# Shaping a nanobody against an Smr/MutS family protein

The target was an Smr/MutS family protein from a Leptospiraceae bacterium, or possibly one domain of it. Its site combined helices and loops, with aromatic rings and methionines alongside acidic side chains.

Target sequence: MREIHVRRLRYPEARRELERQLNAAFMAGERRVHVVHGVGSGRLKKMVADLVQEMGFGSVVERDALMYNPGVTVVDLFPPDQQTLKMYRG

Starting nanobody: QVQLQESGGGLVQAGGSLRLSCTTSGLTETIVFISWFRQAPGEEREFVGAIQVKLGTTDYADSVKGRFTISRDNAKNTFYLQMNSLKTEDTAVYYCAAMVRNSRSPNGVKTYWGQGTQVTVSS

Structure prediction before any mutation:
Amino acid sequence: MREIHVRRLRYPEARRELERQLNAAFMAGERRVHVVHGVGSGRLKKMVADLVQEMGFGSVVERDALMYNPGVTVVDLFPPDQQTLKMYRG
Amino acid sequence: QVQLQESGGGLVQAGGSLRLSCTTSGLTETIVFISWFRQAPGEEREFVGAIQVKLGTTDYADSVKGRFTISRDNAKNTFYLQMNSLKTEDTAVYYCAAMVRNSRSPNGVKTYWGQGTQVTVSS
Repeated sequence: MREIHVRRLRYPEARRELERQLNAAFMAGERRVHVVHGVGSGRLKKMVADLVQEMGFGSVVERDALMYNPGVTVVDLFPPDQQTLKMYRG
Repeated sequence: QVQLQESGGGLVQAGGSLRLSCTTSGLTETIVFISWFRQAPGEEREFVGAIQVKLGTTDYADSVKGRFTISRDNAKNTFYLQMNSLKTEDTAVYYCAAMVRNSRSPNGVKTYWGQGTQVTVSS
């Protein structure tokens, strides 16, 4: 399962790296990723949620208290159909 | 319900340029990616490049990086594939494809295809 680490990146770099890795995970047919953004001021956490909504092929997973990690956002992805995946994987 | 129509294919000399168009219609707000694929005779259809519609982020196959560029018009219903420095190995039928969020199923992305446009690069 993919972990996307943006915690130690400045905001513009974090956004670009998240964008790159979410697109790659989606095209690889991955169904779930963990984004490690840290706690901080919450700015990166909000950026992750906003970007996932904007990209339109995933959603943030609501977690119960026993599984909660405030420095990590879990994202479900809606992968392409199998025909498309075969073409991308080549 | 998304429809795609490619245009702009034709015959061009090696080293030349050509611009393909992909006009989208229907529920175009549901499109998350527009992609270009190509298929040469006797080969499988291969990925050329894609644009993430809302963010404008592009990605390209290594074989076309630096030569091909995807863009869109301001009306946001037409996407372009600008092909520069064309080589004979770029000869293929080019297809645009739309990856559409299935709003009736929260867990799926469906792909719609155009009919293709022929590009022939002569030496």

All structures and binding effects here were computed, and confirming them would take experiments. Numbering runs sequentially along each chain rather than by an antibody scheme, and residues are the nanobody's unless assigned to the target. Each mutant was made from, and compared with, the best design so far, called the working design.

## Around target Y88

The first mutant combined S35R in CDR1 with T57P in CDR2. S35 had hydrogen-bonded to target Y88, and T57 to target E19. With both substitutions, predicted binding was looser, and no reliable pose emerged. Losing either hydroxyl could have been responsible.

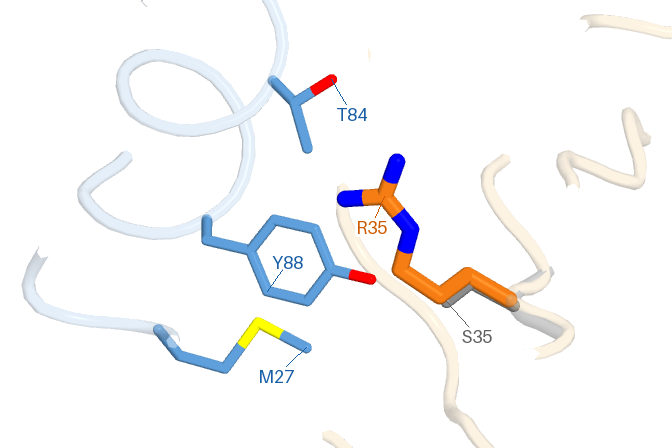
S35R overlaid on the earlier pose near target M27, T84 and Y88, with the old side chain gray, the new one orange and target residues blue. Only one of the repeated predictions is pictured each time, with dashes for its possible hydrogen bonds; the text follows the consensus of the predictions, so the two can differ.

A97H replaced a CDR3 alanine that had no steady target contact. Predicted affinity rose far above the working design's, and the substitution was kept. The histidine packed against target Y88 and hydrogen-bonded to it, apparently reaching a partner that alanine could not. Elsewhere, V109 gained a backbone hydrogen bond with target F78, while contacts with target M27 and T84 were lost.

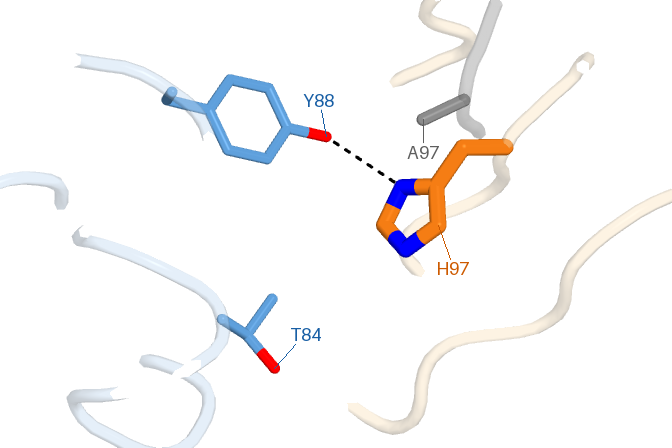
A97H beside target T84 and Y88.

## Target F78 and the stretch from E54 to S59

S35I and R101F came together. S35 had bonded to target Y88, while R101 in CDR3 only grazed target G56, G58, S59 and F78. The working design was predicted to be the better binder by far. The mutant could not be placed with confidence, and neither substitution could be blamed alone.

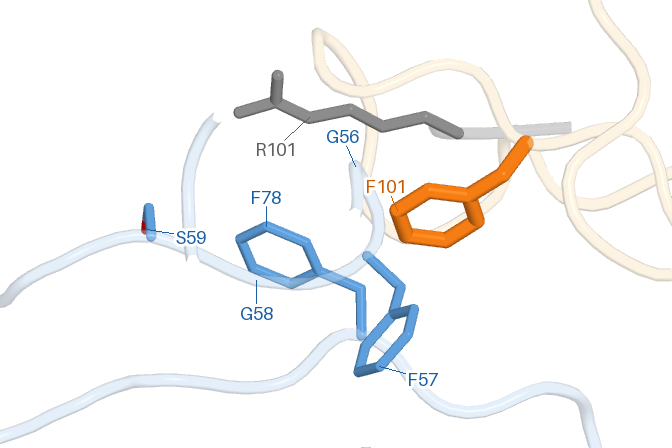
R101F near target G56 to S59 and F78.

R101M changed that lightly touching arginine by itself. The modelled interaction suffered. Methionine packed against target F57 and F78, but V109 lost its contact with target F26 and its backbone bond to target F78. The new hydrophobic packing seemed to come at the expense of the rest of the loop.

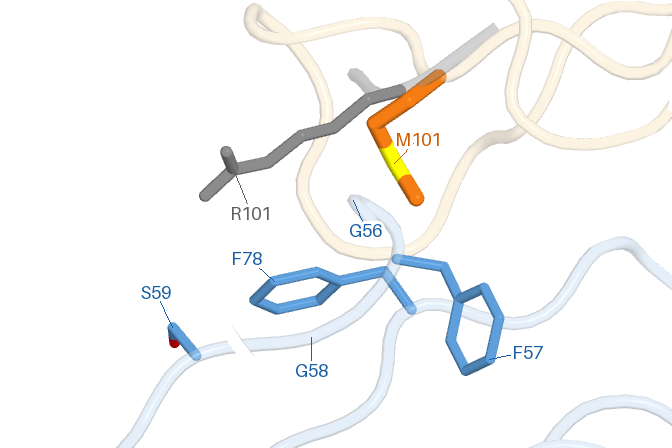
R101M near target G56 to S59 and F78.

R101Y put an aromatic ring in place of the same arginine. Predicted target engagement was greatly reduced. Tyrosine made the same contacts as methionine, with the same losses at V109, again suggesting that packing here pulled CDR3 out of position.

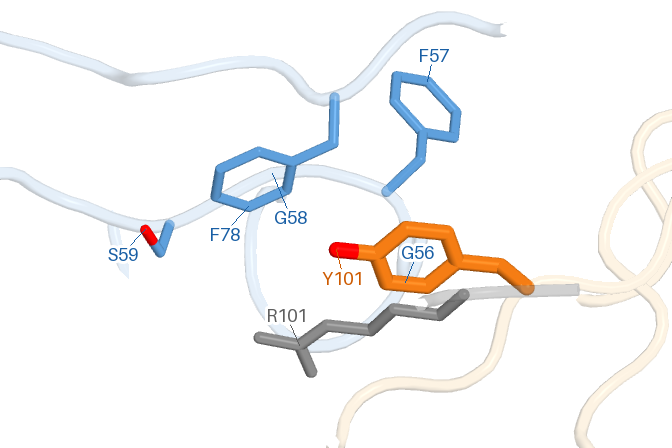
R101Y near target G56 to S59 and F78.

K54G removed a CDR2 lysine side chain that rested against target E54. Computed binding held about steady, and the lysine stayed. Glycine hardly reached the glutamate, so this pairing of opposite charges probably contributed little.

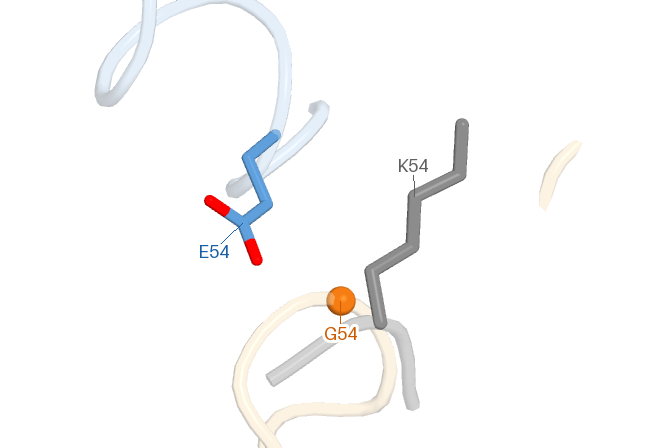
K54G beside target E54.

## CDR3 along target F78 to T84

N107R and G108S changed neighbors in CDR3. N107 had no steady contact, and G108 brushed target F78 and P79. Predicted affinity rose, and both were carried forward. Each new residue only skimmed target F78, so the contacts did not explain the gain or show which substitution mattered.

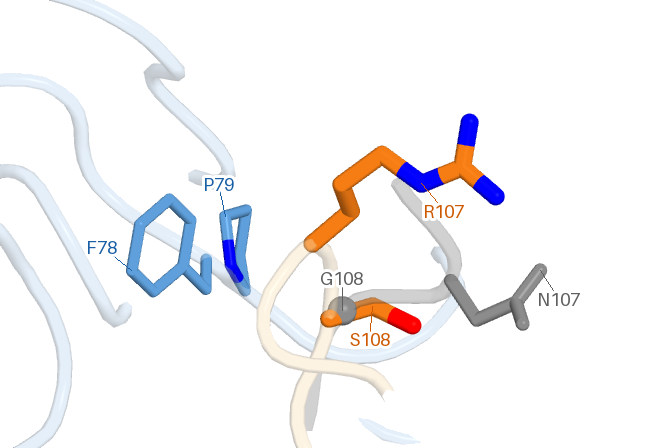
N107R and G108S near target F78 and P79, with the old binder overlaid on the new pose.

T111L replaced a CDR3 threonine in light contact with target P80 and T84. The working design remained much the better predicted binder. Leucine packed against target T84, but V32, F33 and V109 lost contacts with target G56, F57 and F26, respectively. The added bulk may have tilted the nanobody away from them.

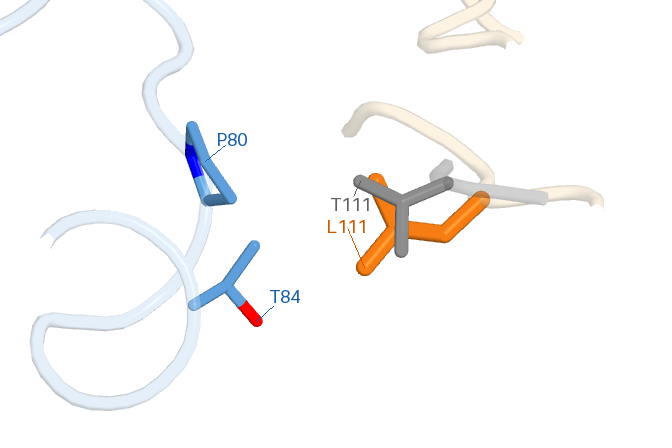
T111L beside target P80 and T84.

## CDR1, CDR2 and the target helices

T30S trimmed a methyl group from a CDR1 residue with no steady target contact. The modelled interaction benefited, and S30 joined the working design. Serine made no steady contact either, although R107 gained a backbone hydrogen bond to target R31. The effect was presumably indirect.

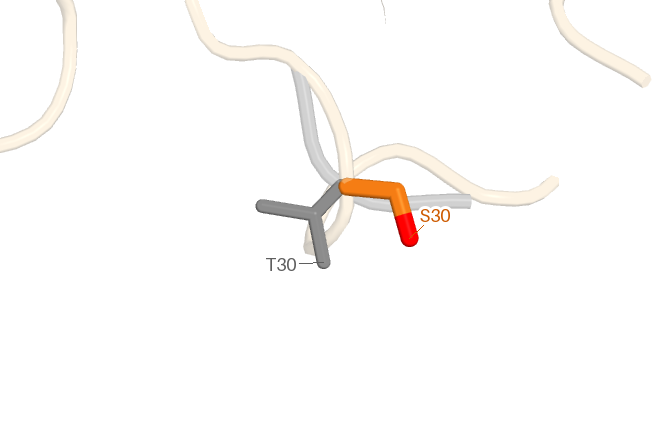
T30S, with no target residue close enough to draw.

L55Y swapped out a CDR2 leucine lying against target E19 and E54. Predicted engagement fell sharply, and no dependable pose was found. The ring may have been too large for the space that leucine occupied.

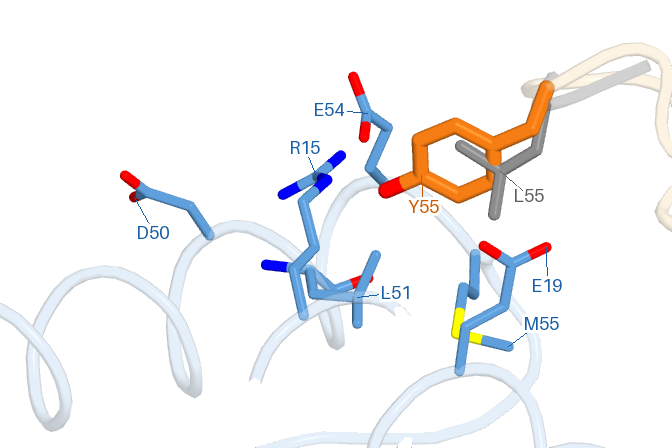
L55Y overlaid on the earlier pose among target R15, E19, D50, L51, E54 and M55.

F33W in CDR1 was paired with S108I in CDR3. F33 had nestled against target F26, M27 and F57, while S108 grazed target R31, F78 and P79. Together they gave much looser predicted binding. Tryptophan traded target F57 for target N23, and hydrogen bonds to target N23, R31 and F78 disappeared. New contacts, including a salt bridge from R107 to target D76, apparently did not compensate, though neither substitution was tested alone.

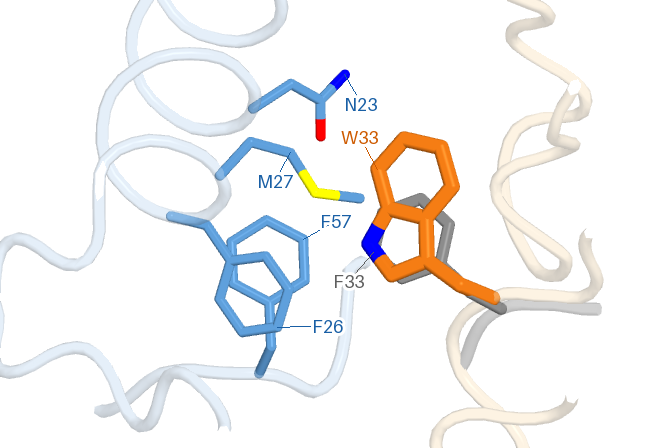
F33W among target N23, F26, M27 and F57.

L55Q offered a polar side chain where leucine met target E19 and E54. Predicted affinity sank below the working design's. Glutamine kept only the packing against target E19, and the backbone bonds of R107 and V109 were lost. Taken with L55Y, this suggested a preference for a medium-sized aliphatic residue, which can lie along the carbon stems of glutamates.

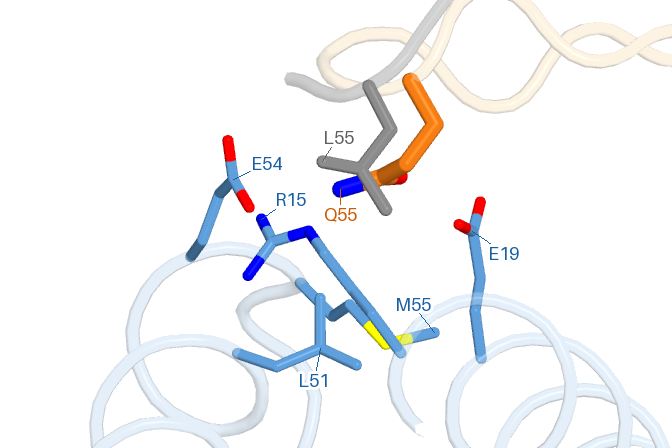
L55Q among target R15, E19, L51, E54 and M55.

## CDR3 beside target F78

V109I added a carbon to a CDR3 valine that touched target F26 and P80 and shared a backbone bond with target F78. The mutant was predicted to outperform the working design, and replaced it. Isoleucine packed against all three, probably filling the hydrophobic patch better, though without that bond. R101 gained hydrogen bonds to target S59 and the backbone of target G58, while R107 exchanged its bond to target R31 for a salt bridge with target D76.

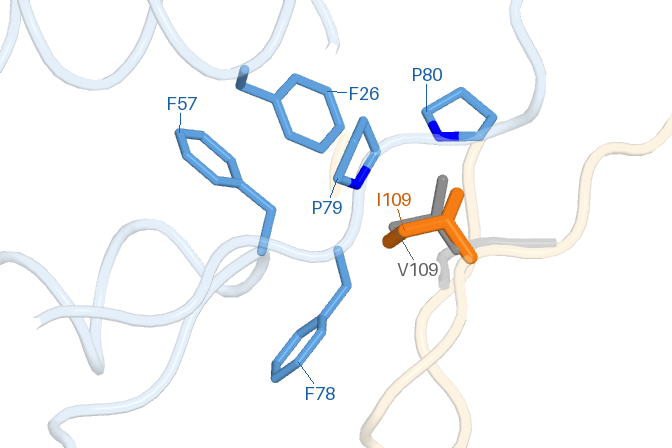
V109I among target F26, F57, F78, P79 and P80.

R107W replaced the arginine that now paired with target D76 and leaned on target F78. The computed interaction suffered badly. Tryptophan kept the packing but could not form the salt bridge, and R101 lost its bonds to target G58 and S59. The positive charge had likely helped anchor the loop.

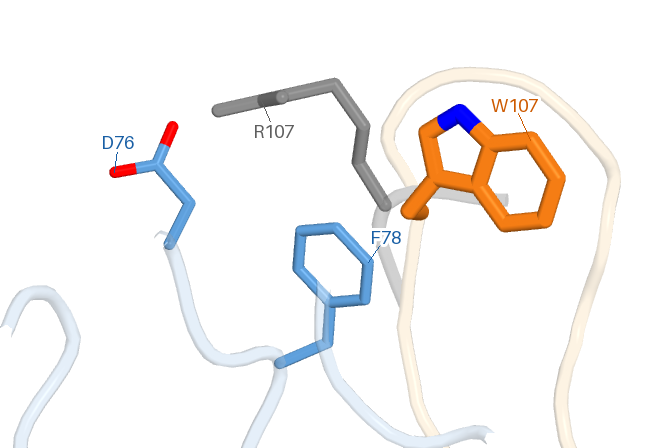
R107W beside target D76 and F78.

## CDR1 and CDR3 across the hydrophobic face

S35F exchanged the small CDR1 serine bonded to target Y88 for a large ring. Predicted engagement was reduced. Phenylalanine settled against target M27 and T84, and H97 switched from target Y88 to target T84. F37 also lost target Y88, although D59 gained a hydrogen bond to it. Bulk here probably disturbed the tyrosine's seat, consistent with the mutants containing S35R and S35I.

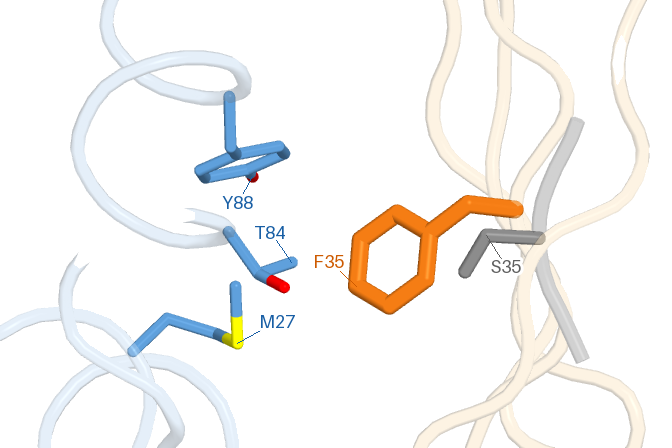
S35F near target M27, T84 and Y88.

V32I lengthened a CDR1 valine resting on target G56 and F57. Predicted binding was about the same, so valine stayed. Isoleucine kept both contacts, and the gains and losses elsewhere may have cancelled out.

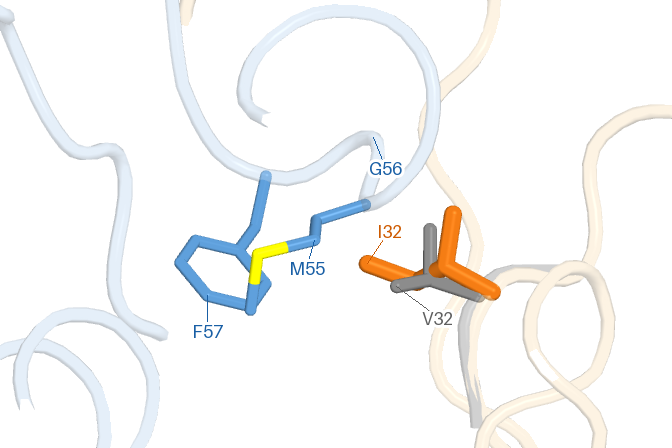
V32I beside target M55, G56 and F57.

I109D put a negative charge where the CDR3 isoleucine met target F26, F78 and P80. Predicted affinity dropped far below the working design's. Aspartate gave up that packing and hydrogen-bonded to the backbone of target D81, close to that residue's own negative charge, while contacts shifted across the interface. Lost hydrophobic burial and charge repulsion were both likely costs.

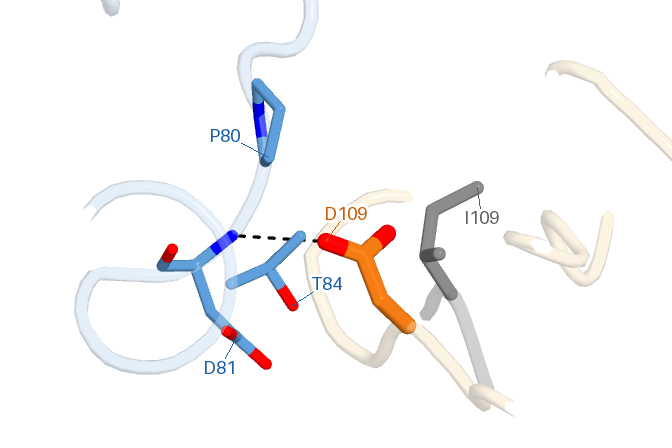
I109D near target P80, D81 and T84, with the old binder overlaid on the new pose.

## The whole interface

The best design carried T30S, A97H, N107R, G108S and V109I. It had a confidently modelled interface and was predicted to bind far better than the starting nanobody.

Final sequence: QVQLQESGGGLVQAGGSLRLSCTTSGLTESIVFISWFRQAPGEEREFVGAIQVKLGTTDYADSVKGRFTISRDNAKNTFYLQMNSLKTEDTAVYYCHAMVRNSRSPRSIKTYWGQGTQVTVSS

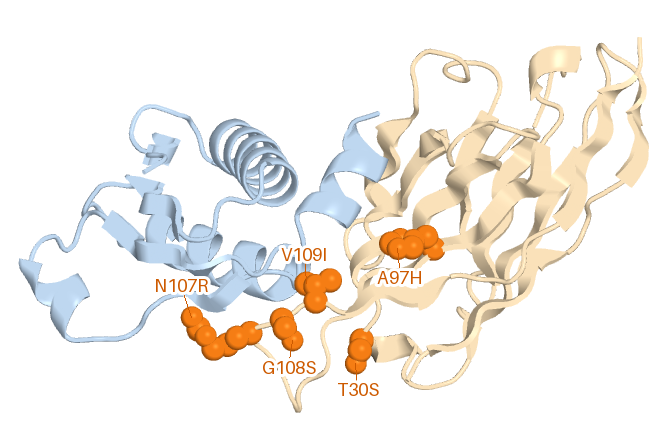
The final complex, with the target pale blue, the nanobody pale orange and side chains that differ from the start as orange spheres.

The predictions favored surrounding target Y88 with a small hydrogen-bonding serine at 35 and a histidine at 97, backed by F37, F47 and M99. They favored hydrophobic side chains of fitting size at 109 (isoleucine against target F26, F78 and P80), at 55 (leucine) and at 32 (valine or isoleucine), with F33 covering target F26, M27 and F57. Arginine suited both 101, for hydrogen bonds around target S59, and 107, for the salt bridge with target D76.

They disfavored extra bulk at 35, 55 and 111, hydrophobic or aromatic replacements for either arginine, glutamine at 55 and negative charge at 109. Above all, they favored new contacts that left the core of the interface in place.